Side-chain substitutions in a minibinder against a helix-turn-helix regulator

The target is a helix-turn-helix transcriptional regulator from Eubacteriales.

Target sequence: MYKSATFATLFSVIKFNINTIILQDMELDTFAQKLRYLRLERNLNQHEFAKLLNRSFTSVCNLEQGNRIPKTETIKEIAEVLNVDYTYFKDQE

Starting binder sequence: SEQYEKAKEKALAELAELVEALAEVFDKFVALAEQPNPDLALLEKYIRQMNKHIDQIEGVLRNSPELSPRLKAAAQALIQVTKDMIASWKASQ

Predicted structure:
């Protein structure tokens, strides 16, 4: 018998555990790493995160890959949406 | 060590993105499968997509010694739940 509720519950628990381990293992030195951390901490995929930030999916993907270094204004906008101080995103460099 | 840290960051990010991609399709499959008279062709398409994401995750696990054994075990458990769901659904047809 197909038991969608049982599989969905188990999948969600294991996915949460995976994200917890990833968060514990991540380096948090760059804007990209800190941004990804904040997304995973909220249990959001990149599409949901882009919607939260009012930005395109491609923009979020590039920001999290480190392909685009945002201007300070962009950092402040993102920080405000995520309710963190923008200095949280400051690189150690 | 910088090479190791970059490889680890890349593997963690890739795994996180693939897990979310699998989760998105998993959720779509479950939602559709619970409808009366679901579109069987679309369900089979979602199964193919889930299997593709599983293959990608398995590849990351094989190619990424930087990922902890605990994380690899959790990712394998997610894969197994997905495969078990697909098998259970097929058996109920």
């Amino acid at each position: 018998m197909y038991k969608s509720a049982t599989f969905a519950t188990l999948f969600s628990v294991i996915k949460f555990n995976i994200n917890t381990i990833i968060l514990q293992d991540m380096e948090l030195d760059t804007f990209a790493q800190k941004l990804r951390y904040l997304r995973l901490e909220r249990n959001l995929n990149q599409h949901e995160f882009a919607k939260l930030l009012n930005r395109s999916f491609t923009s979020v993907c590039n920001l999290e890959q480190g392909n685009r270094i945002p201007k300070t204004e962009t950092i402040k906008e993102i920080a405000e949406v995520l309710n963190v101080d923008y200095t949280y995103f400051k690189d150690q460099e | 060590s910088e090479q190791y840290e970059k490889a680890k960051e890349k593997a963690l990010a890739e795994l996180a993105e693939l897990v979310e991609a699998l989760a998105e399709v998993f959720d779509k499959f479950v939602a559709l499968a619970e409808q009366p008279n679901p579109d069987l062709a679309l369900l089979e398409k979602y199964i193919r997509q889930m299997n593709k994401h599983i293959d990608q995750i398995e590849g990351v696990l094989r190619n990424s010694p930087e990922l902890s054994p605990r994380l690899k075990a959790a990712a394998q458990a997610l894969i197994q739940v997905t495969k078990d769901m697909i098998a259970s659904w097929k058996a109920s047809q």

All structures and effects on binding described here come from a predictive model's assessment of the interface, and none is measured.

The first candidate carries A75I in helix 3 of the binder, where Ala75 only grazes target Ile18. The substitution is predicted to be tolerated, with no clear gain, so the starting design remains the parent, the best design so far on which each candidate is built. Ile75 packs against Ile18, but binder Val19 loses its contact with that same residue, so one hydrophobic contact may simply replace another.

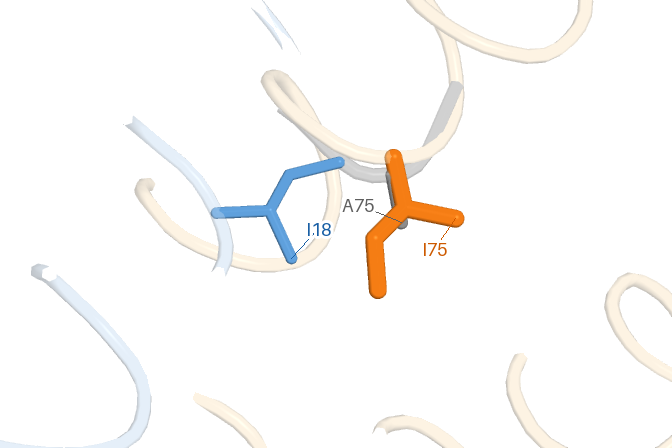
Binder substitution A75I beside target Ile18, with the old side chain in gray, the new one in orange and the target residue in blue. Here and below, any dashes link polar atoms that lie close in one sampled model; the text goes by what most predictions agree on, which may be fewer bonds.

E34D shortens binder Glu34, a helix 1 residue that hydrogen-bonds to target Ser4 and rests against it. The change is computed to be neutral, and the parent stays. Asp34 keeps the hydrogen bond without the packing, which suggests that the extra methylene of glutamate adds little.

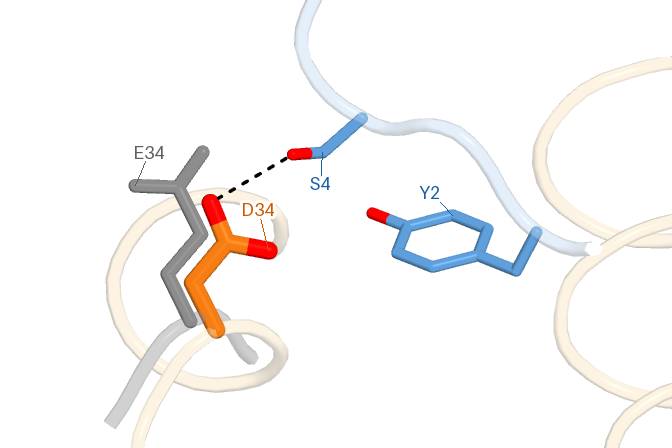
E34D with target Tyr2 and Ser4.

L71W + D84Y places two aromatic residues in helix 3. Binder Leu71 lies against target Ile18, Ile21 and Ile22, and binder Asp84 against target Phe7. The calculation disfavors the pair, and it is dropped. Trp71 meets the same isoleucines, while Tyr84 hardly reaches Phe7. Binder Ala74 and Val81 gain contacts, but binder Lys8 and Leu12 lose their packing with target Asp25 and Met26, respectively. The added bulk may shift how the helices sit, though neither substitution can be blamed alone.

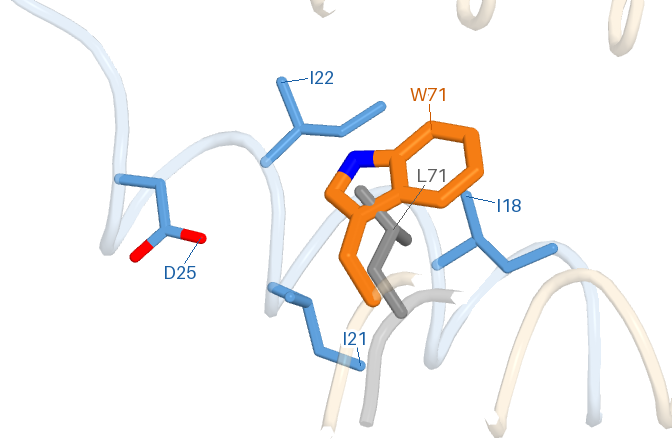
L71W with target Ile18, Ile21, Ile22 and Asp25.

E9Y + A74V changes both contacting helices. Binder Glu9, in helix 1, touches target Gln33, and binder Ala74, in helix 3, brushes target Ile14, Asn17, Ile18 and Ile21. This candidate is predicted to be advantageous and becomes the parent. Tyr9 packs against target Met26 and Gln33 and hydrogen-bonds to Arg36 and the backbone of Glu64, while Val74 settles against Ile18 and Ile21. A ring tipped with a hydroxyl plausibly suits the partly nonpolar, partly polar site around position 9, but this comparison cannot divide the credit.

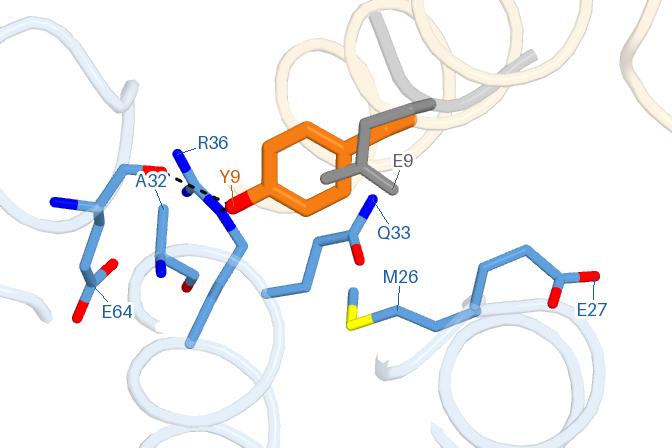
E9Y with target Met26, Glu27, Ala32, Gln33, Arg36 and Glu64.

E5Y replaces binder Glu5, which lies near the start of helix 1 against target Glu27, an acid of like charge. The result is computed to be unfavorable, so Glu5 is retained. Tyr5 makes only glancing contact with Glu27. The lost packing may outweigh any relief from repulsion, although the contacts offer no firm explanation.

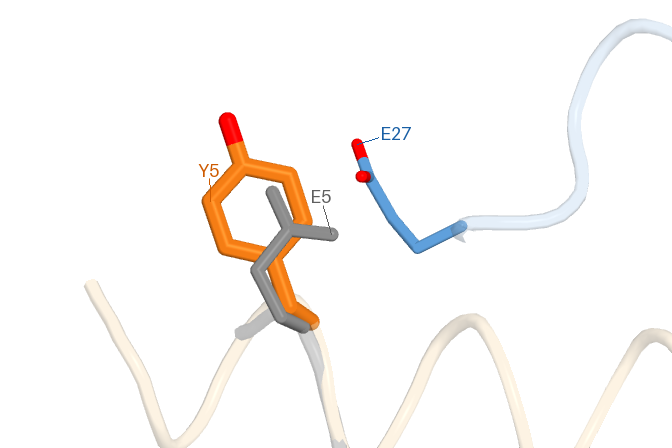
E5Y with target Glu27.

A75I is now applied to the parent containing Tyr9 and Val74, where binder Ala75 still just brushes target Ile18. Here it is predicted to be harmful and is discarded. Ile75 again packs against Ile18, and binder Glu20 gains contact with target Asn45. However, binder Tyr9 loses its hydrogen bond to the target Glu64 backbone, and binder Glu5 and Leu15 lose packing. A bulky residue beside Val74 may displace helix 1, which would explain why the same substitution fares differently in different parents.

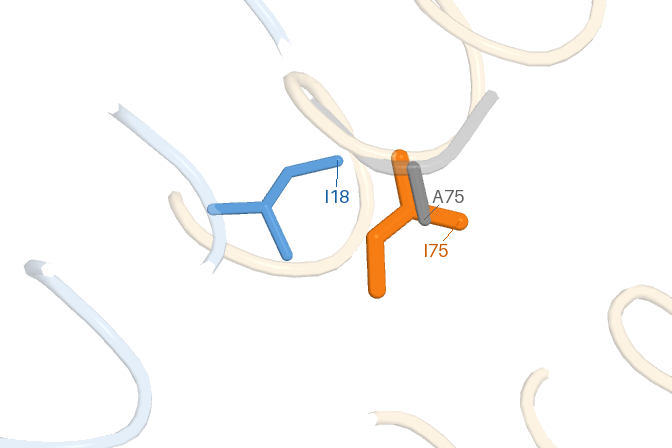
A75I with target Ile18.

D84K + M85L alters two neighbors in binder helix 3, both in contact with target Phe7. The pair is predicted to be harmless but brings no advantage, and the parent is unchanged. Lys84 and Leu85 both still lie against Phe7. The ring probably needs only some side-chain surface to rest on here, with little regard for the charge at position 84.

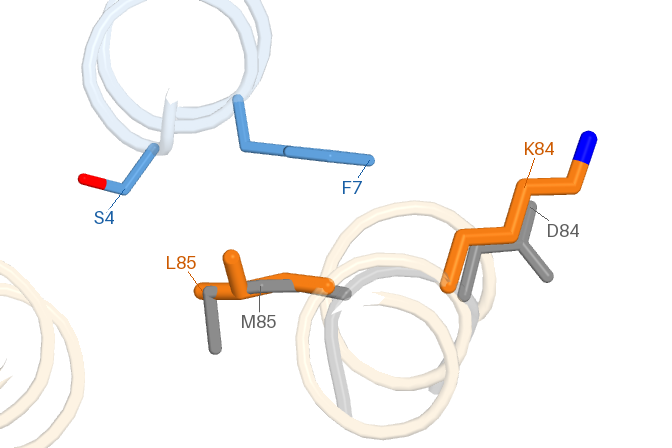
D84K + M85L with target Ser4 and Phe7.

L12K introduces a charge in helix 1, where binder Leu12 contacts target Ile22, Asp25 and Met26. It is predicted to be damaging, and Leu12 stays. Lys12 still touches Ile22 and hydrogen-bonds to the backbones of Ile22 and Asp25, but it no longer packs against Asp25 or Met26. Binder Glu5 and Lys8 also lose packing, and Tyr9 loses its bond to the target Glu64 backbone. The new hydrogen bonds probably fail to repay the cost of partly burying a charge and unsettling its neighbors.

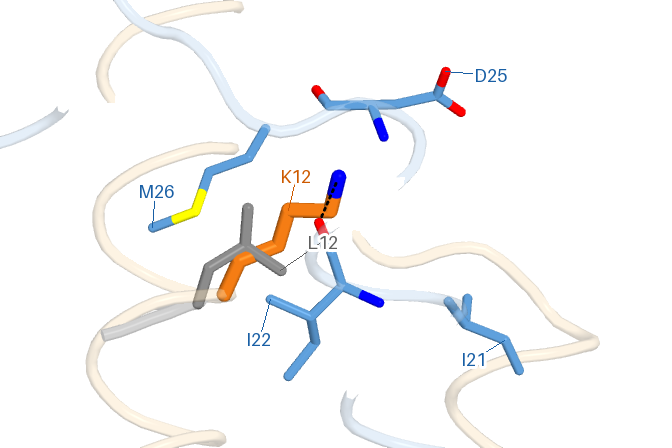
L12K with target Ile21, Ile22, Asp25 and Met26.

A16S adds a hydroxyl to binder Ala16, which sits in helix 1 against target Leu40. The calculation favors this candidate, making it the new parent. Ser16 itself only skims target Ile22, Arg36 and Arg39. Nearby, binder Glu17 gains a hydrogen bond and packing with target Gln65, and binder Glu20 forms a salt bridge with target Arg39, while binder Leu12, Ala13 and Leu15 give up some packing. The benefit may therefore be indirect, arising from a better fit of the helix to this polar surface.

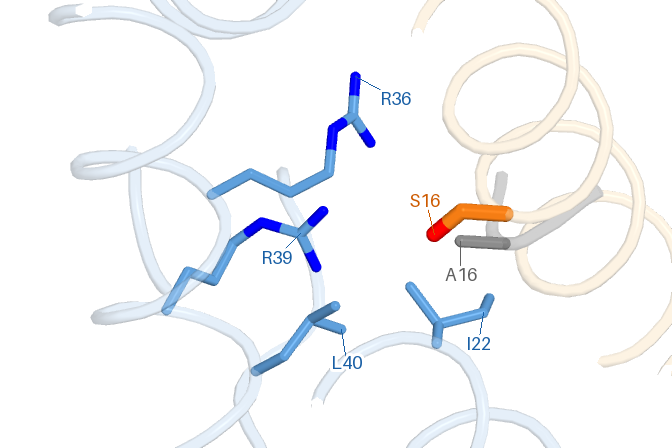
A16S with target Ile22, Arg36, Arg39 and Leu40.

W89V removes the large ring of binder Trp89, which meets target Tyr2 at the end of helix 3. The substitution is predicted to be tolerated, without improving on the parent, and is not carried forward. Val89 has no consistent contact with the target, and binder Met85 also loses touch with Tyr2. This peripheral packing appears to contribute little.

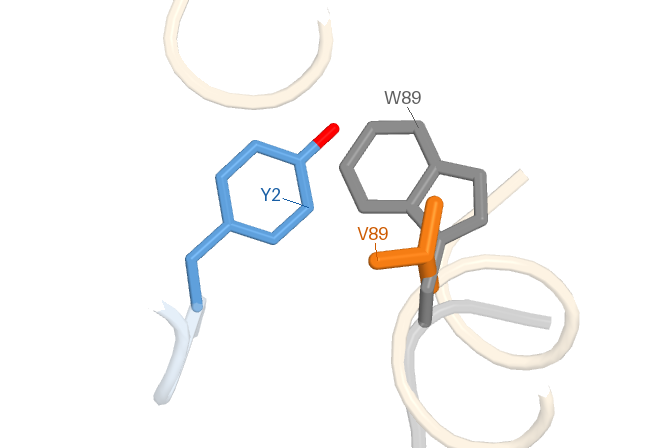
W89V with target Tyr2.

L71K puts lysine where binder Leu71 faces target Ile18, Ile21 and Ile22. It is computed to be strongly unfavorable and is rejected. Lys71 keeps contact with Ile21 and forms a salt bridge with target Asp25, but leaves Ile18 and Ile22. Binder Lys8 loses its bond to the Asp25 backbone, and binder Tyr9 and Leu12 both part from target Met26. Even with another new salt bridge, from binder Glu20 to target Lys15, charge pairing seems a poor exchange for this hydrophobic packing.

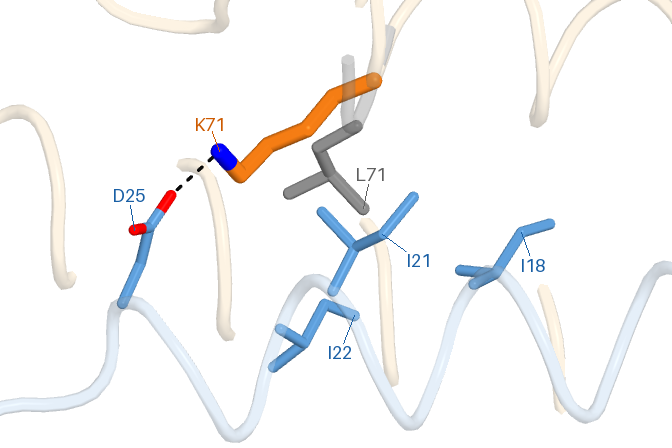
L71K with target Ile18, Ile21, Ile22 and Asp25.

V74A restores the starting residue in place of binder Val74, which contacts target Ile18 and Ile21. The reversion is predicted to be helpful and enters the parent. Ala74 only lightly touches target Ile14, Asn17, Ile18 and Ile21. Binder Glu20 gains a salt bridge with target Lys15 and loses a bond to the target Gln46 backbone, and binder Glu5 loses its packing with target Glu27. The smaller residue may let the binder seat more comfortably. The result also suggests that Tyr9 drove the gain from E9Y + A74V, although the parent has since acquired Ser16.

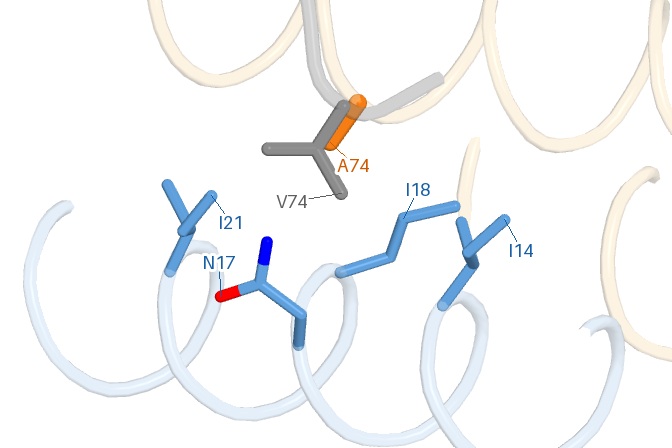
V74A with target Ile14, Asn17, Ile18 and Ile21.

A23S adds a hydroxyl in helix 1, where binder Ala23 nestles against target Phe11 and Lys15. The calculation finds little difference, and the parent keeps alanine. Ser23 preserves both contacts and adds a hydrogen bond to Lys15, while binder Val19 loses its packing with that lysine. The bond may merely offset this loss and the cost of taking a hydroxyl out of water.

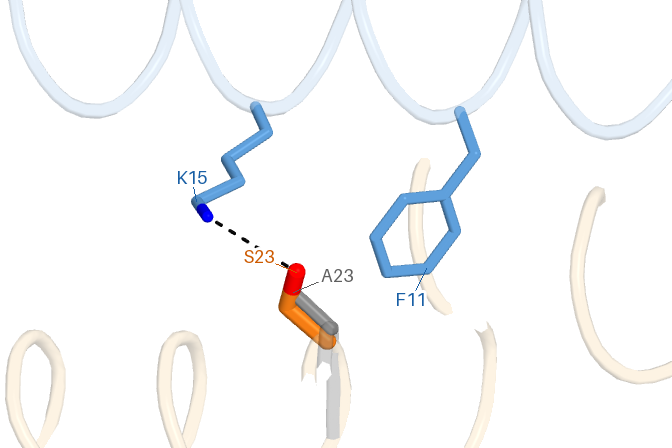
A23S with target Phe11 and Lys15.

Y9H exchanges one ring for another. In this parent, binder Tyr9 lies against target Met26, Ala32, Gln33 and Arg36, and hydrogen-bonds to Arg36 and the backbones of Ala32 and Glu64. The substitution is predicted to be severely damaging, so tyrosine is kept. His9 retains only the Gln33 contact, and binder Ser16 loses a hydrogen bond that it makes to Arg36 in the parent. Histidine is probably too short to span the site that the tyrosine ring and hydroxyl fill.

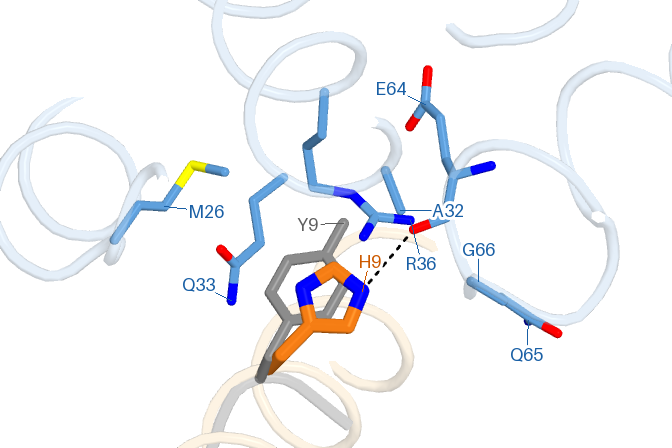
Y9H with target Met26, Ala32, Gln33, Arg36, Glu64, Gln65 and Gly66.

E17D shortens binder Glu17 in helix 1, which forms a salt bridge with target Arg36 and both packs against and hydrogen-bonds to target Gln46 and Gln65. The candidate is computed to be favorable and becomes the parent. Asp17 keeps the salt bridge and hydrogen bonds, though it loses the packing and lies near the like charge of target Glu64. Binder Ser16 now packs against Arg36, so the shorter acid may allow the helix to sit closer while holding the same polar partners.

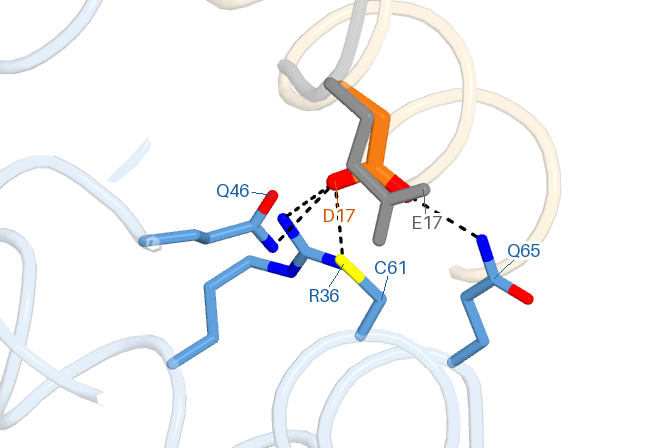
E17D with target Arg36, Gln46, Cys61 and Gln65.

Y9H + F26V replaces two aromatic residues in helix 1. Binder Tyr9 contacts target Met26, Ala32, Gln33, Arg36 and the Glu64 backbone, and binder Phe26 covers target Phe7, Ala8 and Phe11. The pair is disfavored by the calculation, and the parent stands. His9 packs and hydrogen-bonds only with Gln33, and Val26 reaches only Phe11. New contacts, including binder Glu24 with target His47 and binder Val30 with target Ala8, apparently do not compensate. The predicted penalty is milder than for Y9H alone, but the parents differ, so the effect of F26V itself remains unknown.

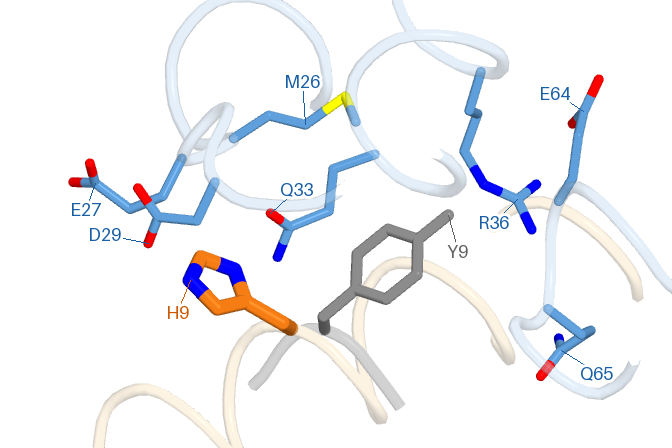
Y9H with target Met26, Glu27, Asp29, Gln33, Arg36, Glu64 and Gln65.

The best design overall carries E9Y + A16S + E17D. The calculation strongly favors it over the starting binder, and its interface is predicted with confidence.

Final binder sequence: SEQYEKAKYKALAELSDLVEALAEVFDKFVALAEQPNPDLALLEKYIRQMNKHIDQIEGVLRNSPELSPRLKAAAQALIQVTKDMIASWKASQ

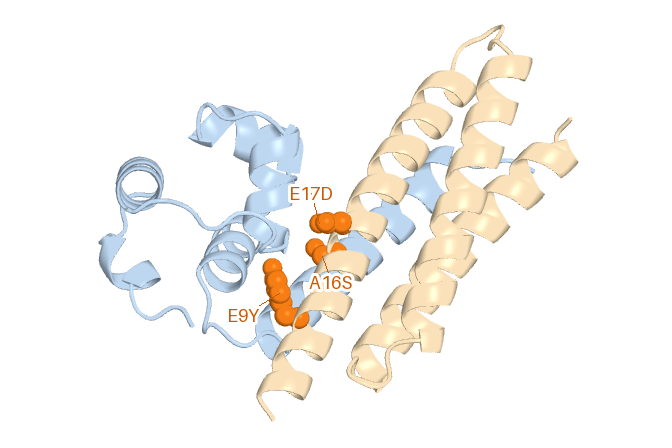
The final complex, with the target in pale blue, the binder in pale orange and the side chains that differ from the start as orange spheres.

Along binder helix 1, the predictions favor tyrosine at position 9, long enough to pack against target Met26, Ala32 and Gln33 while hydrogen-bonding to Arg36 and the Glu64 backbone. They also favor short polar residues around target Arg36, with serine at binder position 16 and aspartate at 17. Nearby, binder Glu20 pairs with target Lys15 and Arg39.

Toward the target's hydrophobic stretch of Ile18, Ile21, Ile22 and Met26, the predictions favor leucine at binder positions 12 and 71 and small alanines at 74 and 75. Binder Leu22, Phe26, Leu78 and Val81 extend the modelled nonpolar surface around target Phe11, though none is varied alone. Binder positions 23, 34, 84, 85 and 89 are more forgiving, each accepting a substitution with little predicted effect.

The predictions argue most strongly against histidine at binder position 9 and lysine at 71, and also against lysine at 12, tyrosine at 5 and the pairing of Trp71 with Tyr84. On this target, a new hydrogen bond or salt bridge is not expected to help when it comes from placing a charge in the hydrophobic center of the interface.